# Reading the interface between a nanobody and a DnaJ-class chaperone

The target is a DnaJ-class molecular chaperone with a C-terminal zinc finger domain, from Chamaesiphon, though this sequence may cover only one domain. Its site combines an exposed strand with neighboring helices and loops.

Target: MKSNITLDKSYELFGLTRSASIDEIKSIYRQMAKEIHPDLNPNDVTALDRFNTLNQAYQLLLDAAQSVNNIDPEATDKATANENMDARVDGVRITYIVDPPLSPEDLQLKQEIFASLEKILRRGDFRQAVTTIDLLVRVIPNRNEIVKKQSEVYFKYAQELVNGRRQLNLARTYLKESVKLNPHDPQHWEAVNRQFNRIERLLK

Starting nanobody (VHH): QLQLVESGGGLVQAGGSMRLSCAASGTFFVVPDGWHRQAPGKQRELVAKIIDKIIIYDDSVKGRFTISRDNTKNTVYLQMNSLKVEDTAVYYCAARDAGSDENDYWGQGTQVTVSS

In silico complex, binder last:
Amino acid sequence: MKSNITLDKSYELFGLTRSASIDEIKSIYRQMAKEIHPDLNPNDVTALDRFNTLNQAYQLLLDAAQSVNNIDPEATDKATANENMDARVDGVRITYIVDPPLSPEDLQLKQEIFASLEKILRRGDFRQAVTTIDLLVRVIPNRNEIVKKQSEVYFKYAQELVNGRRQLNLARTYLKESVKLNPHDPQHWEAVNRQFNRIERLLK
Amino acid sequence: QLQLVESGGGLVQAGGSMRLSCAASGTFFVVPDGWHRQAPGKQRELVAKIIDKIIIYDDSVKGRFTISRDNTKNTVYLQMNSLKVEDTAVYYCAARDAGSDENDYWGQGTQVTVSS
């Protein structure tokens, strides 16, 4: 039931490769922790959530680095690092949702469809792009990167409809669905809202 | 007219299971993403919240409750397993404007009663 961030996602979160040293991992952790620590970010309601995710990733990276020749895995350094991550979540547990690895067949399909989708989008065939991403979502459901791509494609189709001043009601529909697929991204919301405002002006 | 439509709830024996759901109707800009509860004589407290890839649970429900969201239906769910008498409360759906950091919208509440 409980989801943990993967080692691969932890390296991605820190912007590191598997050759990273413990010193590099600790340095990046300290920098990121200062930026998101709840005590230093009292106006950020998501600070606790991000801090616990950071701590989980940090533990995975430390554990992985201890199996590499260039580290000393003695308990003192590990215990000290754990104590330095002491900004605790008071009475709550925070979990980062980790998508499981795709089967080799699904991974290949995703890669092929993403490549095809890139070509379709470059030639401006946004209706086909919608059909293509919708099919992938049906085959590989509940996959974060695929749903986010679906949201992006829907937005691009709506934007094209608004630019051409055609089917503005359909454009509104795709803008609505794009937000529903990616509802917690403030930058995405702003982009969608700009297109809604354009539609309002055009319908005058 | 924004409506947060909560369903589920009722009476269940200790050790039992129950599923709550909450959907926003009438607007796509309001996003249900959390559950709070209020037991008699107590303050309302967070039960669970799901924000993109981050899930938050109160420690008291750890391992027993699961929050999930269906983005296409704009609906949040709370699966409650291994229910205890202490889980007896009114459960409120929490929602926010898309892109917002604050939950400004609340359901009417649904009673969950766990009998021994």

Every structure and binding outcome here is computed, and none comes from an experiment. Residues are numbered sequentially along each chain, without an antibody scheme. Replacements are always in the binder, and each mutant is compared with the best so far, the working design.

## 1. D101N

Adding D101N should make no real difference to predicted binding. The CDR3 aspartate has no stable contact and asparagine only grazes target V45 and L48, so the charge seems unimportant. The starting design stays.

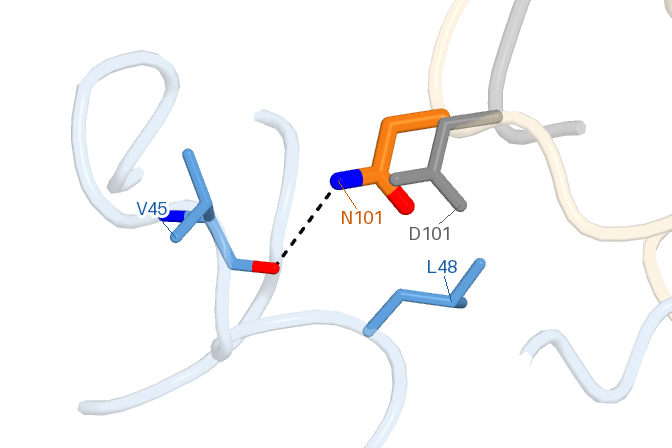
D101N near target V45 and L48, with the old side chain gray, the new one orange and target residues blue. These views use one predicted model apiece and draw its polar contacts as dashes; only those that persist from model to model count as bonds in the text.

## 2. I55P

So here's the deal with I55P: it is predicted to bind far worse. In CDR2, I55 rests against target I97 and shares a backbone hydrogen bond with target T95. The mutant cannot be placed reliably, probably because proline lacks an amide hydrogen and disrupts strand pairing.

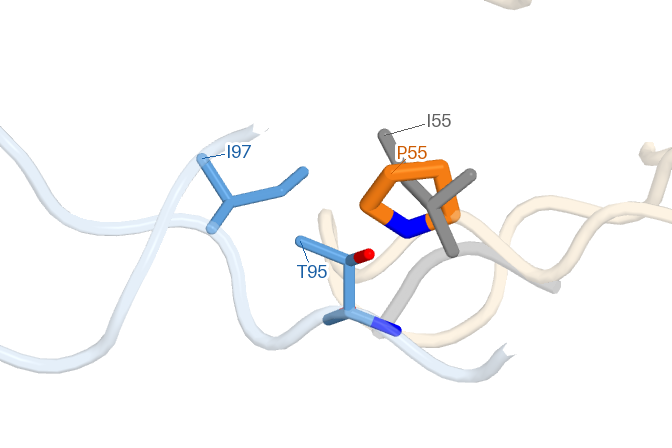
I55P overlaid on the earlier pose, with target T95 and I97.

## 3. V31L+I56R+A98R

V31L+I56R+A98R behaves as a badly compromised binder in the prediction. Originally, V31 contacts target P183, I56 skims the target strand and A98 lies against target W189. No dependable complex emerges afterward. Crowding is plausible, but no single replacement can be blamed.

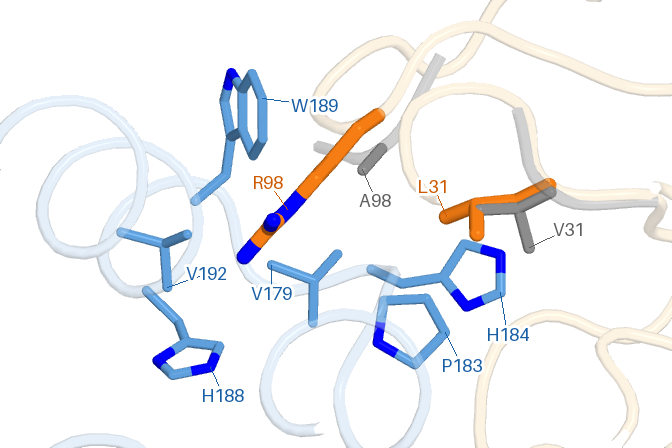
A98R and V31L overlaid on the earlier pose, near target P183, H184 and W189.

## 4. K53R

According to the prediction, K53R binds better than the working design. This CDR2 residue keeps its contacts with target Y96, I97 and N144 and adds a salt bridge to target D99, probably through arginine's longer reach. Binder D59 also gains a salt bridge to target R93. K53R carries forward.

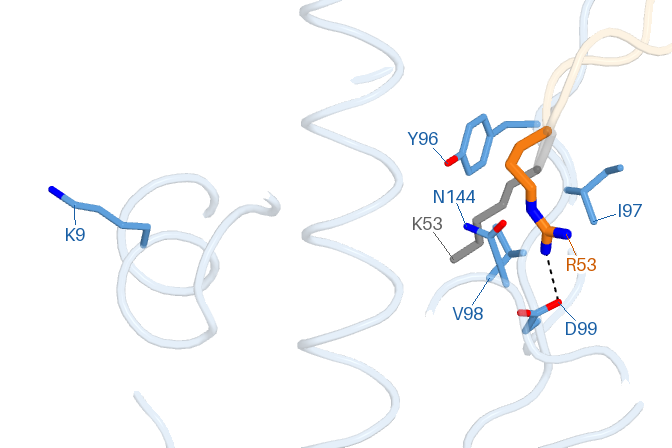
K53R among target Y96, I97, D99 and N144.

## 5. I56E

Under I56E, the interface is expected to become stronger. Both side chains at this CDR2 position lie against target V92 and I94. The benefit may be indirect, since binder K62 no longer sits near the similarly positive target R93. I56E joins the working design.

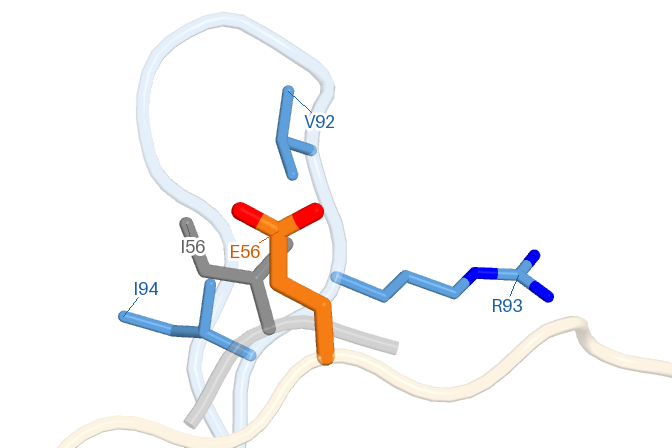
I56E beside target V92, R93 and I94.

## 6. F28H+I51R+G99D

Adding F28H+I51R+G99D should make predicted binding far weaker. Binder position 28 loses target K176 and F196, position 51 stays against target H184, and the new aspartate presses on target W189. Binder D33 also loses its hydrogen bond to H184. These effects cannot be separated here.

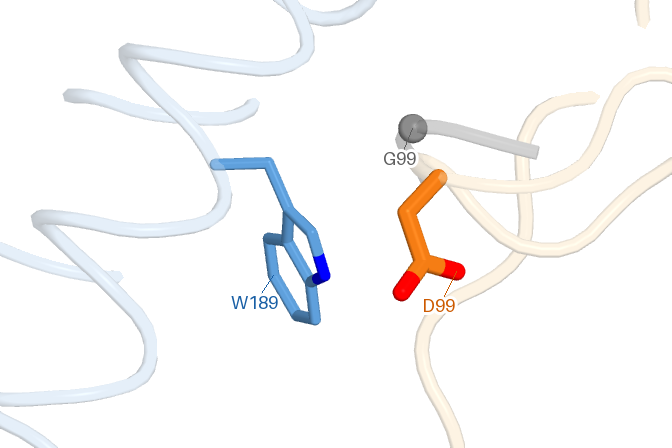
G99D near target W189, with the old binder overlaid on the new pose.

## 7. D33S

Here's the deal with D33S: modelled binding is far worse. The hydrogen bond from CDR1 to target H184 disappears, the binder shifts, and its D59 loses the salt bridge to target R93. Serine is probably too short to maintain this anchor.

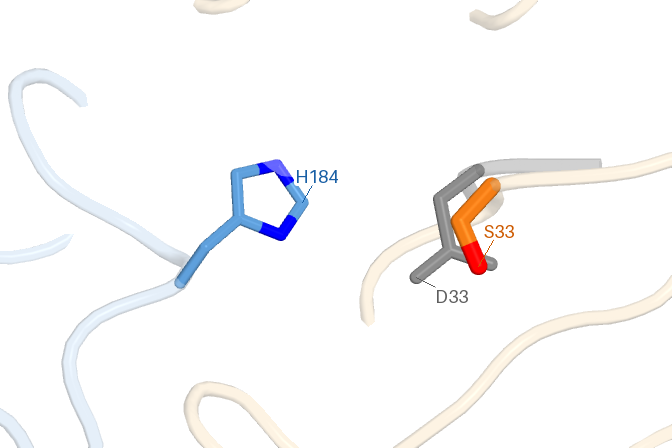
D33S beside target H184.

## 8. I51N

I51N comes out as a severely weakened binder in the computation. Like isoleucine, asparagine at this CDR2 position contacts target H184, but it may offer the ring a poorer, more polar surface. A salt bridge between binder K62 and target D86 also goes.

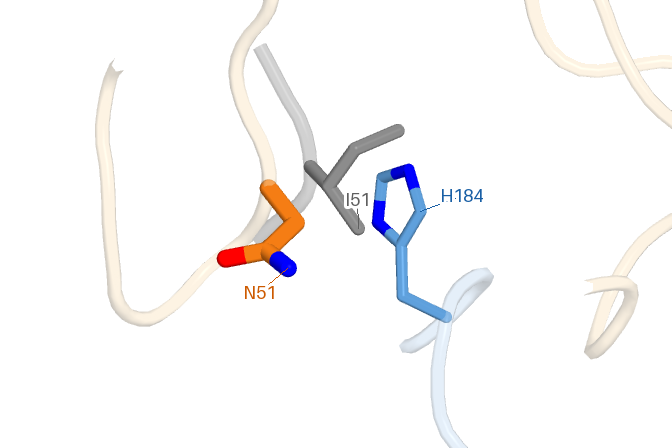
I51N beside target H184.

## 9. V31N+I54Q+G99W

The prediction has V31N+I54Q+G99W binding far worse, with no trustworthy placement. Polar groups replace the hydrophobic partners of target P183 and Y96, while tryptophan adds bulk near target P186 and W189. Any of these could contribute.

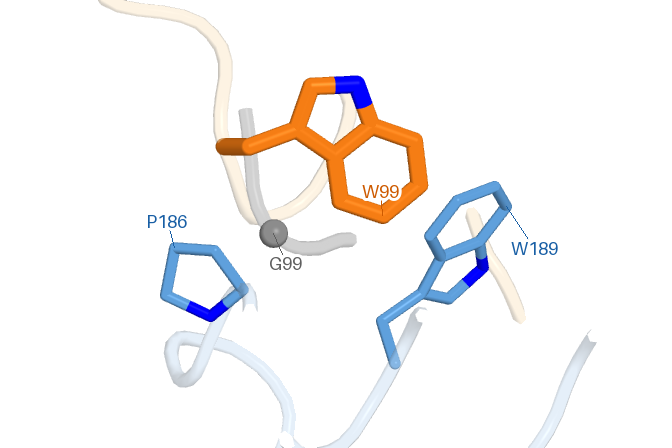
G99W near target P186 and W189.

## 10. R96N

Under R96N, the interface is predicted to become much weaker. Either CDR3 residue only brushes target H184, so direct contacts don't explain the drop, although binder K62 does end up near the positive target R93 again.

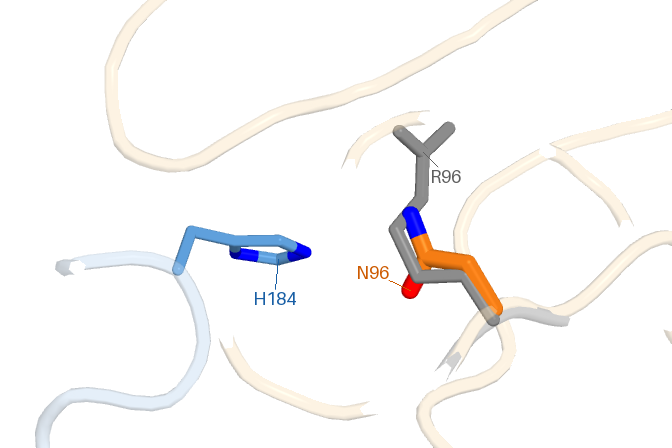
R96N near target H184.

## 11. F28G

Adding F28G should leave computed binding about the same. Removing this CDR1 ring sacrifices contacts with target K176 and F196, but binder F29 picks up K176, which may compensate. The working design keeps F28.

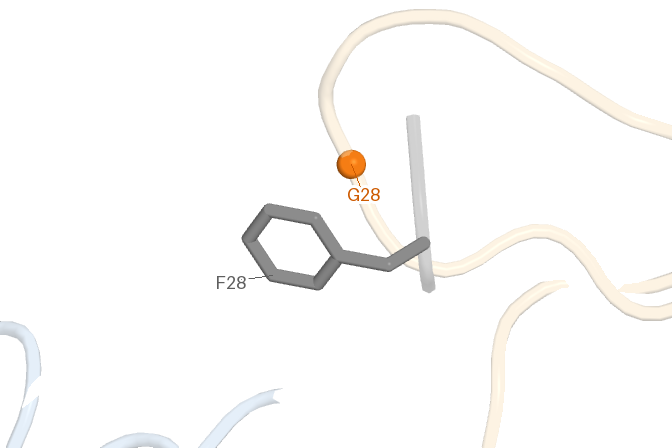
F28G, with the old binder overlaid on the new pose and no target residue close enough to draw.

## 12. I55Q

The story with I55Q is that predicted binding hardly changes. Glutamine preserves the backbone bond to target T95 and the contact with I97, though salt bridges to target R93 and D86 are lost elsewhere. Compared with proline, this suggests that the backbone matters most here. I55 stays.

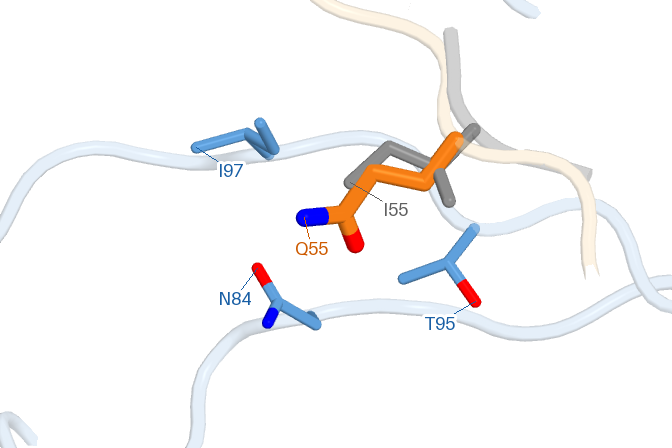
I55Q near target N84, T95 and I97, with the old binder overlaid on the new pose.

## 13. D33N

D33N behaves as a far poorer binder in the modelling. Aspartate hydrogen-bonds to target H184, whereas the mutant yields no reliable complex. Asparagine is almost the same size, so together with serine it points to a need for the carboxylate itself.

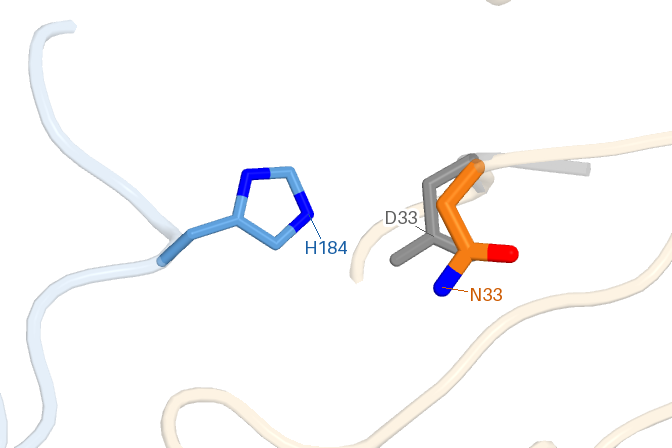
D33N overlaid on the earlier pose, with target H184.

## 14. I51H+R53H+E56Y

According to the prediction, I51H+R53H+E56Y binds far worse. Binder H51 keeps target H184 and adds L48, while binder Y56 trades target V92 and I94 for R93. Binder H53 retains its backbone bond but loses packing with target I97 and the salt bridge to D99, a plausible cost that this mutant doesn't isolate.

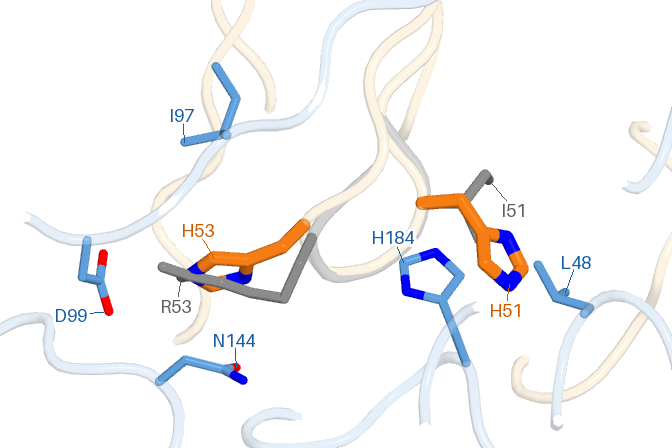
R53H and I51H near target L48, I97, D99, N144 and H184, with the old binder overlaid on the new pose.

## 15. Y57E+D58S+D101S

Under Y57E+D58S+D101S, the modelled interface becomes stronger. In the working design, Y57 only skirts the target strand, whereas E57 lies against target R93 and bonds to its backbone. Binder S58 lightly meets target G91, and S101 has no lasting contact.

Nearby, binder I50 gains target I97, I54 moves from target Y96 to F51, and E56 approaches the similarly negative target D39. Glutamate may suit the positive R93, but the credit belongs to the set, and all three carry forward.

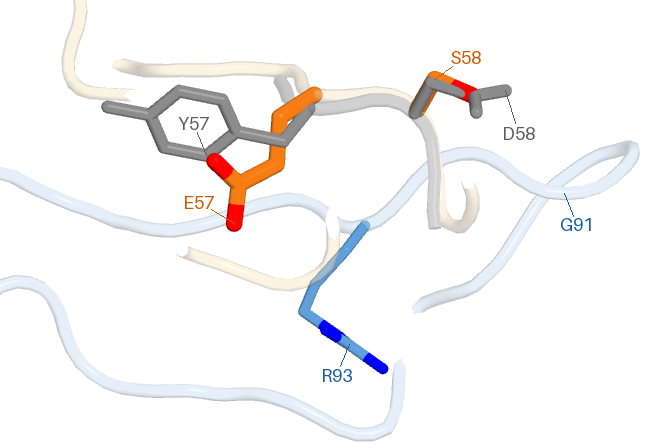
Y57E and D58S near target G91 and R93, with the old binder overlaid on the new pose.

## 16. R53Y

Adding R53Y is expected to weaken binding. Tyrosine keeps the backbone bond to target I97 and contacts N144 and K148, but gives up packing with Y96 and I97. Being neutral, it also loses the salt bridge to target D99, which probably contributes.

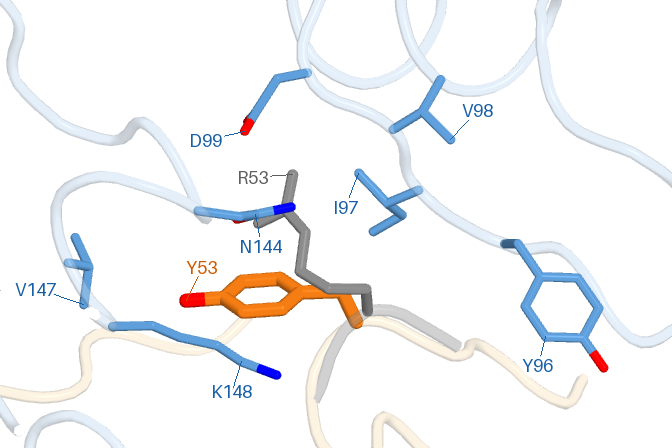
R53Y among target Y96, I97, D99, N144 and K148.

## 17. E56I

So here's the deal with E56I: predicted binding is about the same. Restoring isoleucine regains target I94 and removes the charge near target D39, yet brings no clear gain. Glutamate's earlier advantage seems to depend on its surroundings. E56 stays.

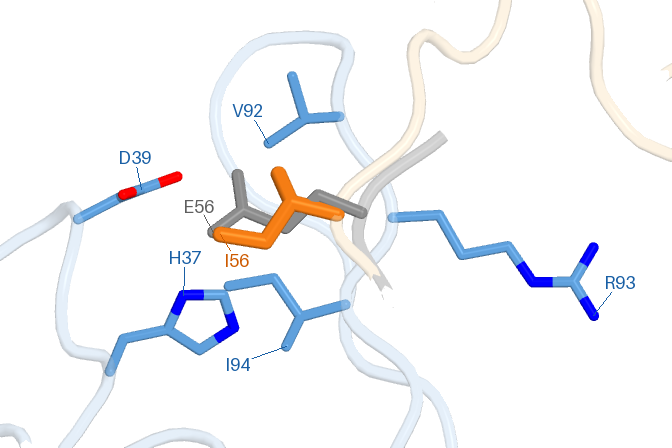
E56I near target D39, V92 and I94.

## 18. F29V+R53H+G99M

F29V+R53H+G99M is predicted to be a greatly impaired binder, with no convincing placement. Beforehand, binder F29 nestles against target V179, W189 and F196, R53 pairs with target D99, and G99 bonds to the backbone of target P183. Disturbing any of these could be responsible.

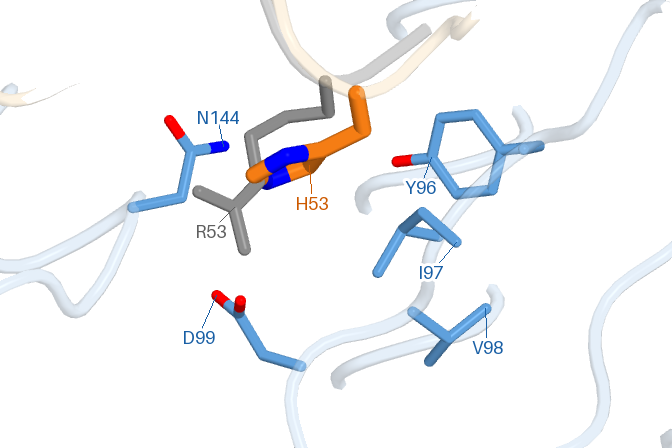
R53H among target Y96, I97, D99 and N144.

## The best design and what the target favors

The top-ranked variant is K53R+I56E+Y57E+D58S+D101S, predicted to bind far better than the start.

Final sequence: QLQLVESGGGLVQAGGSMRLSCAASGTFFVVPDGWHRQAPGKQRELVAKIIDRIIEESDSVKGRFTISRDNTKNTVYLQMNSLKVEDTAVYYCAARDAGSSENDYWGQGTQVTVSS

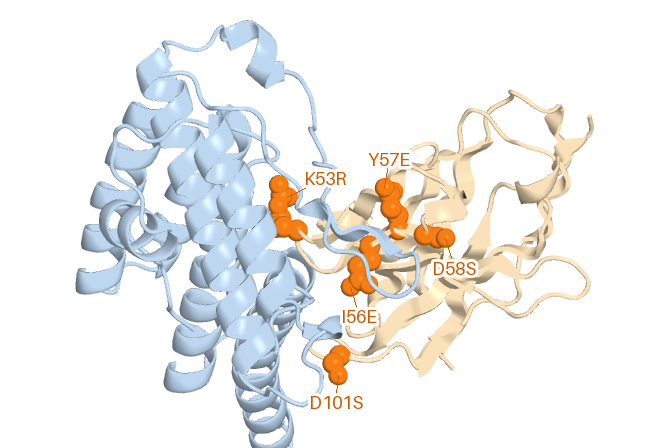
The final complex, with the target pale blue, the binder pale orange and side chains that differ from the start as orange spheres.

The predictions favor a CDR2 that pairs with the target strand, with the backbones of binder positions 53, 55 and 57 meeting target I97, T95 and R93. Position 53 does best with arginine, which reaches target D99. Position 55 accepts isoleucine or glutamine but not proline. Position 56 takes glutamate or isoleucine in the final setting, and E57 is supported only as part of a combination.

Around target H184, they favor a carboxylate at binder position 33 and hydrophobic isoleucine at 51. Binder R96 is also worth keeping, for unclear reasons. Binder F29 covers the hydrophobic patch at target W189 and F196, while the F28 ring appears dispensable. On the weaker evidence of combined mutants, keep binder 29 aromatic and 54 hydrophobic, and avoid extra bulk or polarity at 31, 98 and 99.